# Mutations in a nanobody against an Actinomycetospora thiamine-binding protein domain-containing protein

Sequence of the target, the thiamine-binding protein domain-containing protein from Actinomycetospora (possibly one domain of it): MDKYRVLLMTDLTRLDDDGLADLYERLTEIGGVPTVPSGVLEVTGTTKATDAREAVAEVGRVLENALTAMNRPCRVIGVQAGEVPTPRA

Starting nanobody, numbered sequentially along the chain: EVQLVESGGGVVQPGGSLRLSCAASGSISSLNNIYWYRQAAGIERELIATIIDNRLHLYVDSVKGRFTISRDNSENTMYLQMNSLRAEDTGLYYCAADSSSRRGYSLYWGQGTLVTVSS

The two are predicted to dock like this:
Amino acid sequence: MDKYRVLLMTDLTRLDDDGLADLYERLTEIGGVPTVPSGVLEVTGTTKATDAREAVAEVGRVLENALTAMNRPCRVIGVQAGEVPTPRA
Amino acid sequence: EVQLVESGGGVVQPGGSLRLSCAASGSISSLNNIYWYRQAAGIERELIATIIDNRLHLYVDSVKGRFTISRDNSENTMYLQMNSLRAEDTGLYYCAADSSSRRGYSLYWGQGTLVTVSS
């Protein structure tokens, strides 16, 4: 399996700094990083998968579970994914 | 293309301190988020500290209160100050940074610097 980096764009607004910190802790499985570059939540994560579709599904599942646990469900409105290049050793 | 080079790793006794540096080269004007990861033997690389959107500093519980992530924009350098080090902190430490432009998403990695905490 290869590593994939996935960016999920959502429709969730009004996530304050405490919410970002809470979500960060819940996304450690995928190395997830929540940002709000325009006030709307975007999340990046990295996972091993057989292809990009599987990686998107896995990162999406983890994000959905985390946000549901926070009572902050949202819709994913955009997706980008790509294989992570191996860094030079 | 951006290149990241870590330095500052070494051998230190438990309770000691180290400051890791991550120097960026190339065009860095679009680097918005910075990260530190660590990898202990037999464990996957784990994210431990992040500066989000150039303002919010976040840490995993295992390093909170002991580690501080920072950035010096005038020197294109990111730092990890590690205090109260424990044997469990031993591992390879990697910096990373990303570009979040509308045309694409890129993630850049350093090669790692070794930290050994032993008595």
């Amino acid at each position: 399996m290869d590593k994939y980096r996935v960016l999920l764009m959502t429709d969730l607004t009004r996530l304050d700094d405490d919410g970002l910190a809470d979500l960060y802790e819940r996304l450690t499985e995928i190395g997830g990083v929540p940002t709000v570059p325009s006030g709307v939540l975007e999340v990046t994560g990295t996972t091993k998968a057989t292809d990009a579709r599987e990686a998107v599904a896995e990162v999406g599942r983890v994000l959905e579970n985390a946000l549901t646990a926070m009572n902050r469900p949202c819709r994913v409105i955009g997706v980008q994914a790509g294989e992570v290049p191996t860094p030079r050793a | 293309e951006v290149q990241l080079v870590e330095s500052g790793g070494g051998v230190v006794q438990p309770g000691g301190s180290l400051r890791l540096s991550c120097a960026a080269s190339g065009s860095i004007s679009s680097l918005n988020n910075i990260y530190w990861y660590r990898q202990a033997a037999g464990i996957e690389r784990e994210l431990i500290a992040t500066i989000i959107d150039n303002r919010l500093h976040l840490y995993v519980d295992s390093v909170k209160g002991r580690f501080t992530i920072s950035r010096d924009n005038s020197e294109n350098t990111m730092y990890l100050q590690m205090n109260s080090l424990r044997a469990e902190d031993t591992g390879l430490y990697y910096c990373a940074a990303d570009s979040s432009s509308r045309r694409g998403y890129s993630l850049y990695w350093g090669q790692g610097t070794l930290v050994t905490v032993s008595s």

All structures and binding effects here were computed rather than measured, so experiments might show something different.

## L107D

The predicted effect of L107D on binding, judged against the starting sequence, was a large improvement. In the binder's CDR3, L107 had rested against target R5, whereas aspartate formed a salt bridge with it. Pairing the charges probably outweighed the loss of packing between binder Y105 and target T44. This variant became the parent sequence.

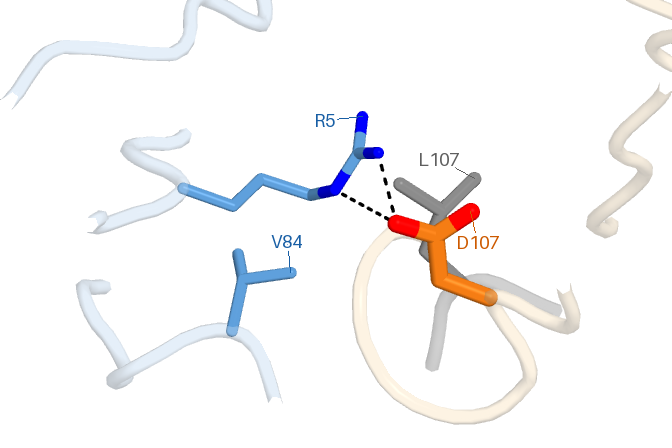
L107D beside target R5 and V84, with the old side chain gray, the new one orange and target residues blue. These views use one predicted model apiece and draw its polar contacts as dashes; the text counts only contacts that most of the models share.

## L58A and R103G

Relative to the parent sequence, L58A with R103G was predicted to be detrimental to binding. In CDR2, alanine still touched target Y24 but no longer reached A21. In CDR3, glycine gave up the arginine's hydrogen bonds to target T35, T44 and the V33 backbone. New contacts from binder D53 and R102 apparently did not compensate. Neither mutation was kept, and their effects could not be separated here.

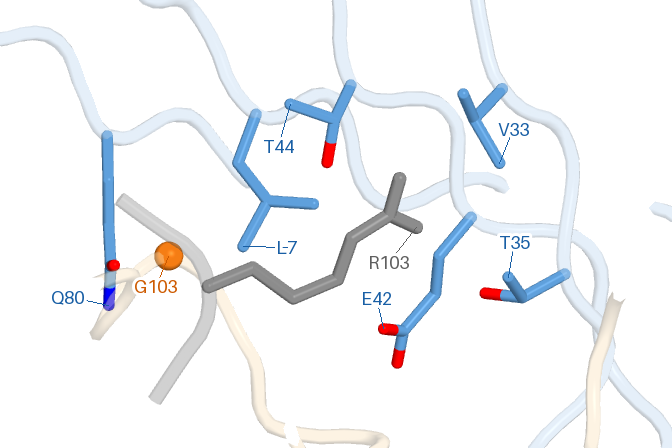
R103G with target L7, V33, T35, E42, T44 and Q80.

## R55S and D98P

R55S with D98P, set against the parent sequence, came out far worse in predicted binding. Binder R55 had formed a salt bridge with target D17, while D98 had only grazed target R5. The variant could not be placed reliably on the target. Losing the charge pair, constraining CDR3 with proline, or both could have been responsible.

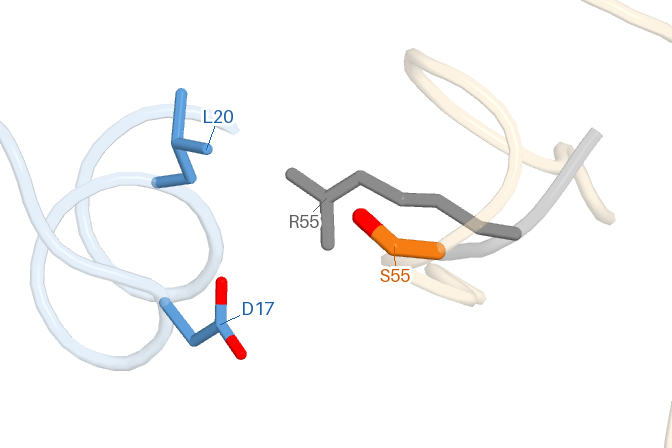
R55S with target D17 and L20.

## Y59Q

The computed effect of Y59Q was a reduction in binding from that of the parent sequence. Tyrosine and glutamine at this CDR2 position both made only marginal contact with target Y24 and E25, so the contacts did not explain the result.

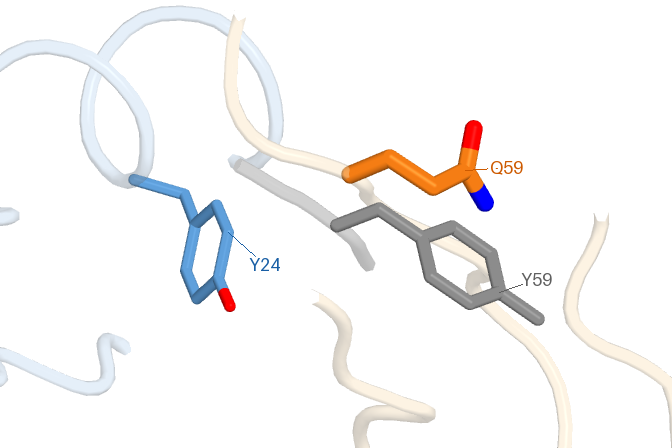
Y59Q with target Y24.

## G104S

G104S was predicted to be roughly neutral for binding, and the parent sequence was retained. The CDR3 glycine had scarcely reached target R5, and serine found no lasting partner, suggesting that this position contributed little directly.

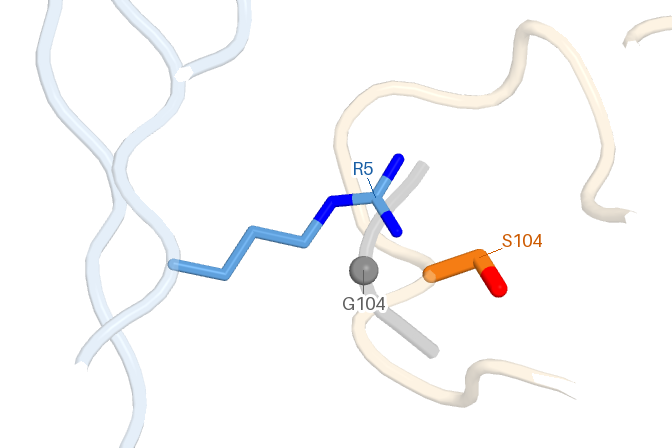
G104S with target R5.

## T50H and L58F

Compared with the parent sequence, T50H with L58F gave far worse modelled binding. Both original CDR2 residues had lain against Y24 on a target helix, with T50 also hydrogen bonding to it. No dependable pose emerged for the variant. Two new rings may have crowded the tyrosine, though either mutation alone might have sufficed.

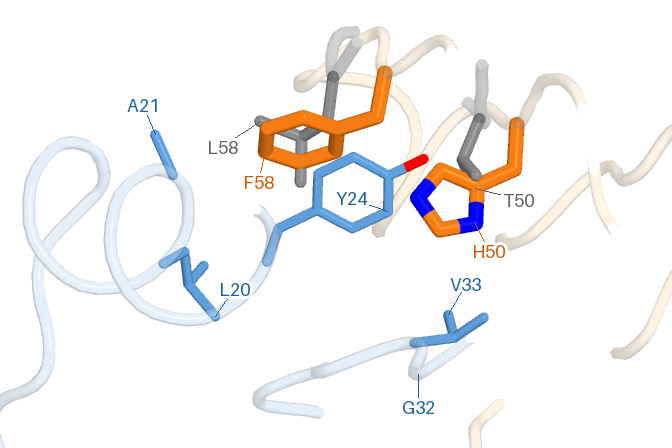
T50H and L58F with target L20, A21, Y24, G32 and V33.

## T50V

The effect of T50V, judged against the parent sequence, was a reduction in predicted binding. Valine preserved the packing against target Y24 but lost the hydrogen bonding. Because valine has nearly the shape of threonine, with a methyl in place of the hydroxyl, the comparison suggested that the hydroxyl itself mattered.

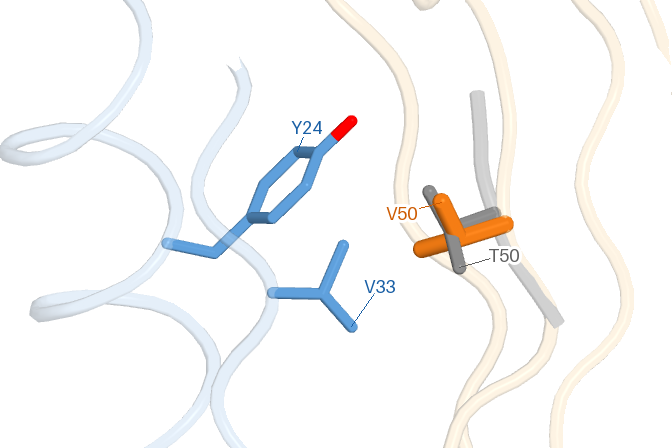
T50V with target Y24 and V33.

## I52K

I52K was predicted to be highly detrimental to binding relative to the parent sequence. The CDR2 isoleucine had sat against target strand residues V33, P34 and T35, and the variant had no well-defined pose. This largely nonpolar patch probably offered nothing to offset the cost of burying a lysine's charge.

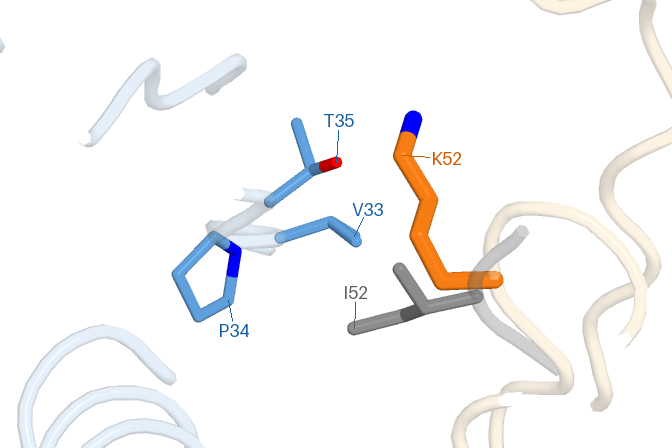
I52K with target V33, P34 and T35.

## D53S

Against the parent sequence, D53S came out far worse in computed binding. This CDR2 aspartate had only brushed target T35 and V36, yet the serine variant could not be positioned with confidence. Such light contacts did not account for so large a loss.

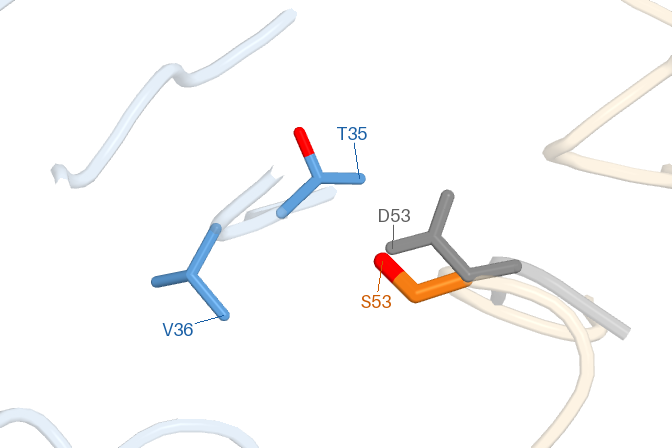
D53S with target T35 and V36.

## L56F and D107W

The joint effect of L56F and D107W was a large predicted reduction in binding from the parent sequence. Binder L56 had packed against target D17 and L20, and D107 had paired with target R5. No reliable complex was obtained. Tryptophan could not supply that salt bridge, and phenylalanine may have fitted poorly against the helix, but their shares of the loss were unknown.

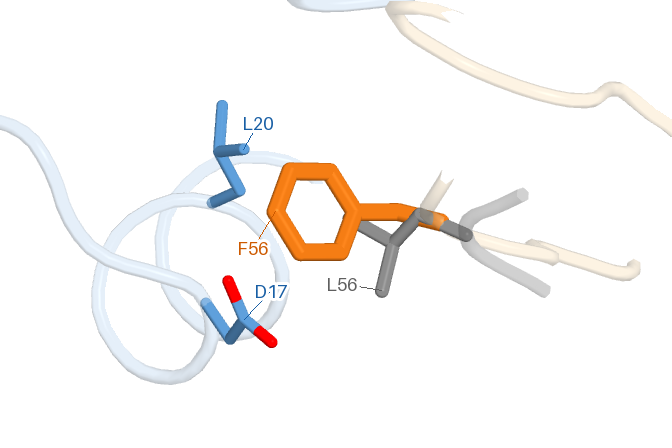
L56F with target D17 and L20.

## D53L

Relative to the parent sequence, D53L was computed to be strongly detrimental to binding. With leucine replacing the aspartate near target T35 and V36, the binder's placement became uncertain. Both a small polar residue and a hydrophobic one had now fared badly here, hinting at a role for the carboxylate, perhaps in shaping CDR2.

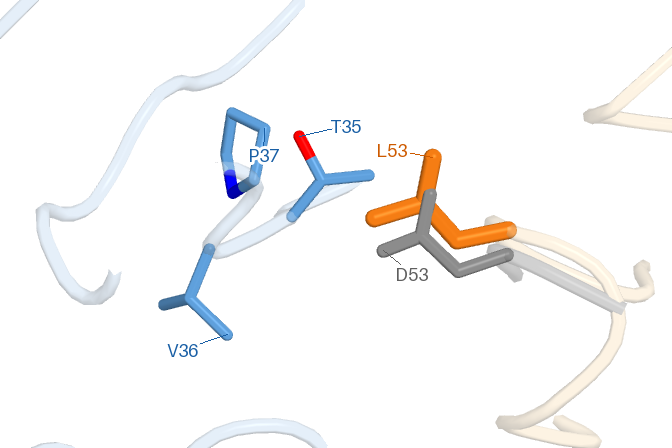
D53L, laid onto the parent's pose, with target T35, V36 and P37.

## D53S and D107E

D53S with D107E ranked far below the parent sequence in predicted binding. The contacts looked reasonable: S53 hydrogen bonded to the target V36 backbone, E107 kept the salt bridge to target R5, and binder Y37 and Y105 gained hydrogen bonds to that arginine. Binder T50, however, lost a hydrogen bond to target Y24. Since D53S alone had been very damaging, it could have explained this result without any harm from glutamate.

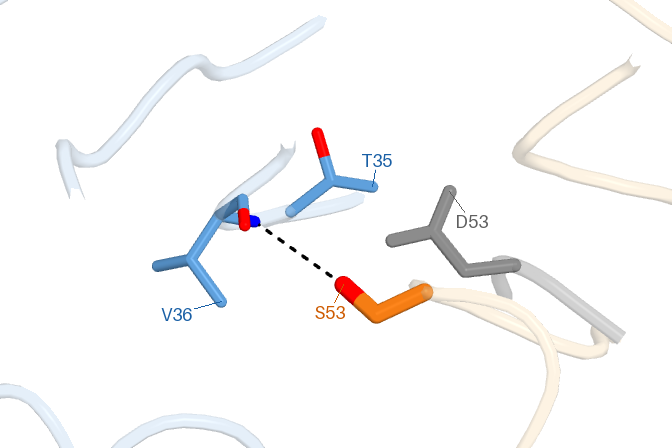
D53S in the double mutant, with target T35 and V36.

## D98T and R103N

The modelled effect of D98T with R103N on binding, judged against the parent sequence, was a large improvement. Threonine, like aspartate, only skimmed target R5, and asparagine gave up the arginine's contacts with target V33, T35 and T44. The gains lay elsewhere: binder D53 packed against target T35 and hydrogen bonded to the V36 backbone, while binder S101 met target M9. The altered CDR3 may have let the loops settle better, though neither mutation could be credited alone. Both were carried into the new parent sequence.

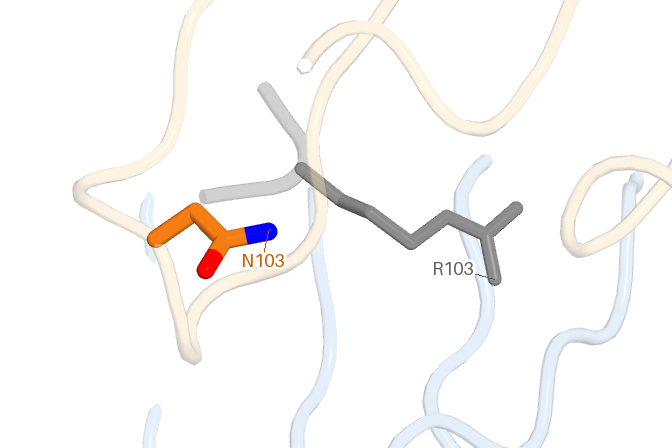
R103N, with the previous binder laid onto the variant's pose and no target residue near enough to draw.

## L58A

L58A was predicted to be detrimental to binding relative to the new parent sequence. Alanine again kept target Y24 and lost A21, while contacts from binder L56 to target D17 and from binder R102 to target P37 also disappeared. Tested alone, the mutation suggested that leucine's reach helped seat CDR2 on the helix.

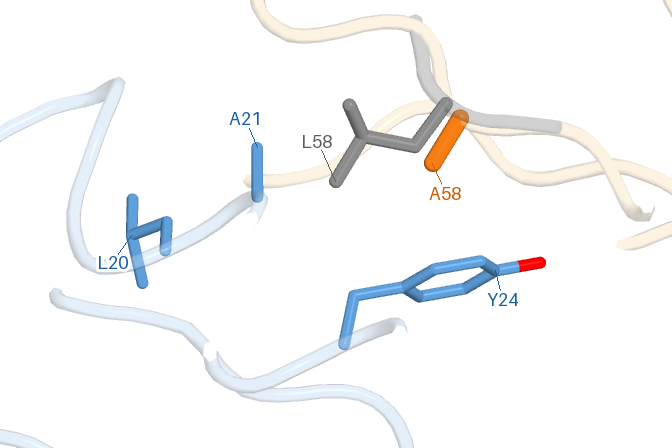
L58A with target L20, A21 and Y24.

## T50S and A96G

T50S with A96G, compared with the parent sequence, was far worse in computed binding. Serine retained the hydrogen bond to target Y24 but, lacking threonine's methyl, lost target V33. Glycine at the base of CDR3 lost only a faint contact with target R5, and binder R102 left target P37. Thinner packing, a looser CDR3, or both may have contributed.

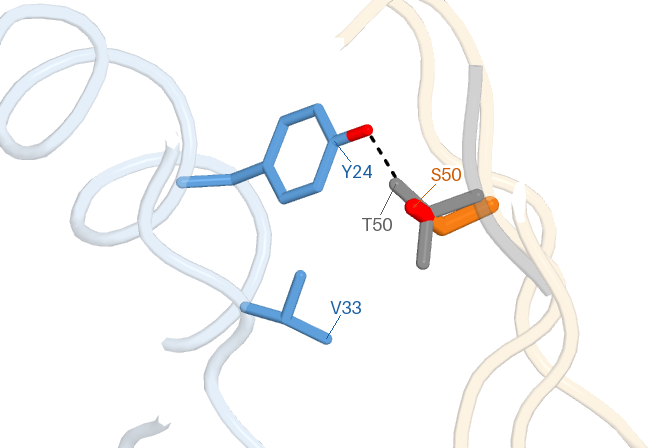
T50S with target Y24 and V33.

## T50M

The predicted effect of T50M was a large reduction in binding from the parent sequence. Threonine had fitted against target Y24 and V33, whereas methionine yielded no trustworthy pose. Longer and without a hydroxyl, it probably suited neither the space nor the hydrogen bond to Y24.

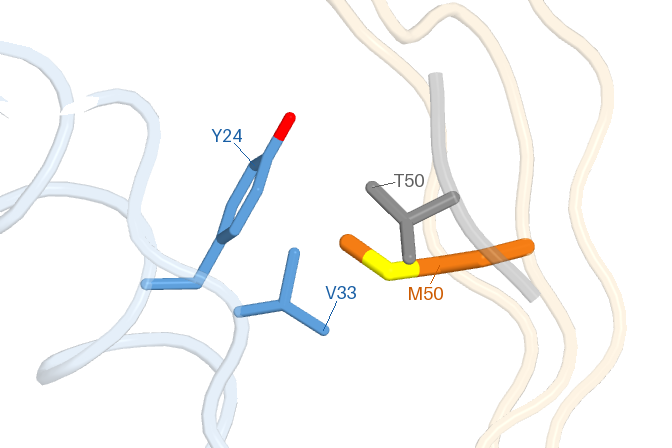
T50M with target Y24 and V33.

## D53N and L56F

Together, D53N and L56F were predicted to be severely detrimental to binding relative to the parent sequence. Binder D53 had engaged target T35 and V36, and L56 had covered target D17 and L20. The variant's pose was unresolved. Removing the charge at position 53 fitted the earlier losses there, but the added bulk of phenylalanine was also a possible cause.

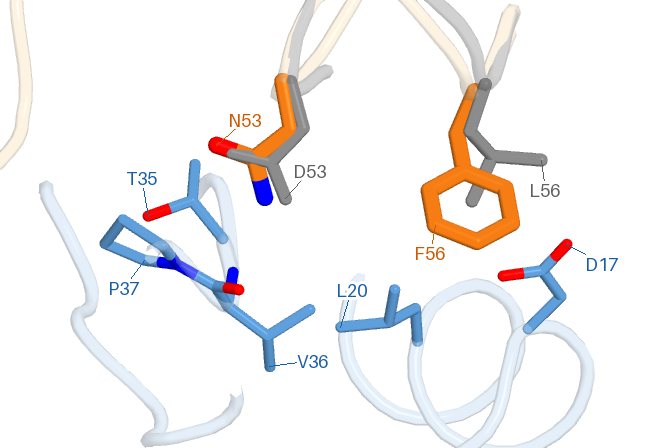
D53N and L56F, laid onto the parent's pose, with target D17, L20, T35, V36 and P37.

## Y35E and R55G

Set against the parent sequence, Y35E with R55G gave far worse modelled binding. In CDR1, glutamate hardly reached target V33, where tyrosine had packed, and glycine removed the salt bridge to target D17. The binder shifted, separating its I52 from target V33 and P34 and its K64 from target E25. New contacts through binder N54, L58 and D61 seemed a poor exchange, although neither mutation was tested alone.

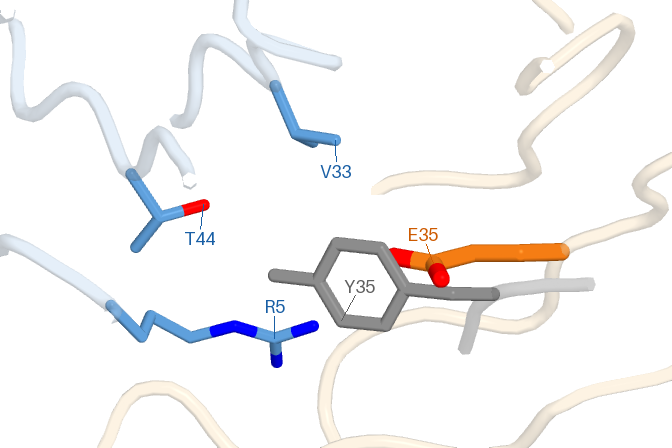
Y35E with target R5, V33 and T44.

## What the predictions favored

The best design carried D98T, R103N and L107D. It had a confidently modelled interface and was predicted to bind far better than the starting nanobody.

Final sequence: EVQLVESGGGVVQPGGSLRLSCAASGSISSLNNIYWYRQAAGIERELIATIIDNRLHLYVDSVKGRFTISRDNSENTMYLQMNSLRAEDTGLYYCAATSSSRNGYSDYWGQGTLVTVSS

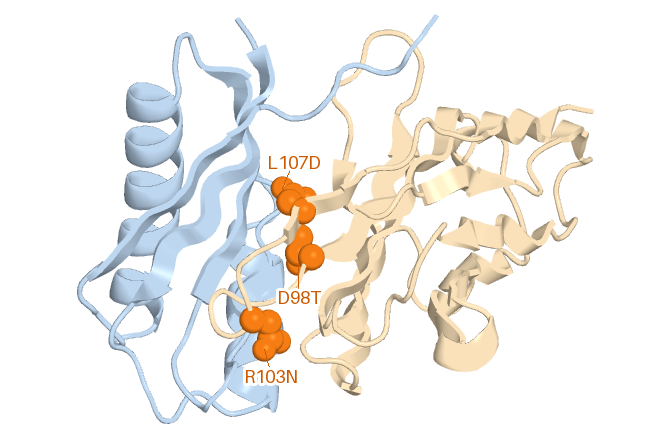
The final complex, with the target pale blue, the binder pale orange and the side chains changed by D98T, R103N and L107D as orange spheres.

The predictions favored a closely fitted CDR2 across the target's helix and neighboring strand. On the binder, this meant threonine at 50, offering a hydroxyl to target Y24 and packing against V33, and a hydrophobic isoleucine at 52 over target V33 to T35. Aspartate was preferred at 53 beside target T35 and V36, and leucine at 58 to span target A21 and Y24. Binder Y35 on target V33, and R55 and L56 at target D17, also appeared worth keeping, though they were changed only in double mutants.

In CDR3, the predictions favored aspartate at 107 opposite target R5, along with the uncharged polar pair T98 and N103. They argued against adding bulk or removing the hydroxyl at 50, placing a positive charge at 52, replacing the aspartate at 53, and shortening the side chain at 58.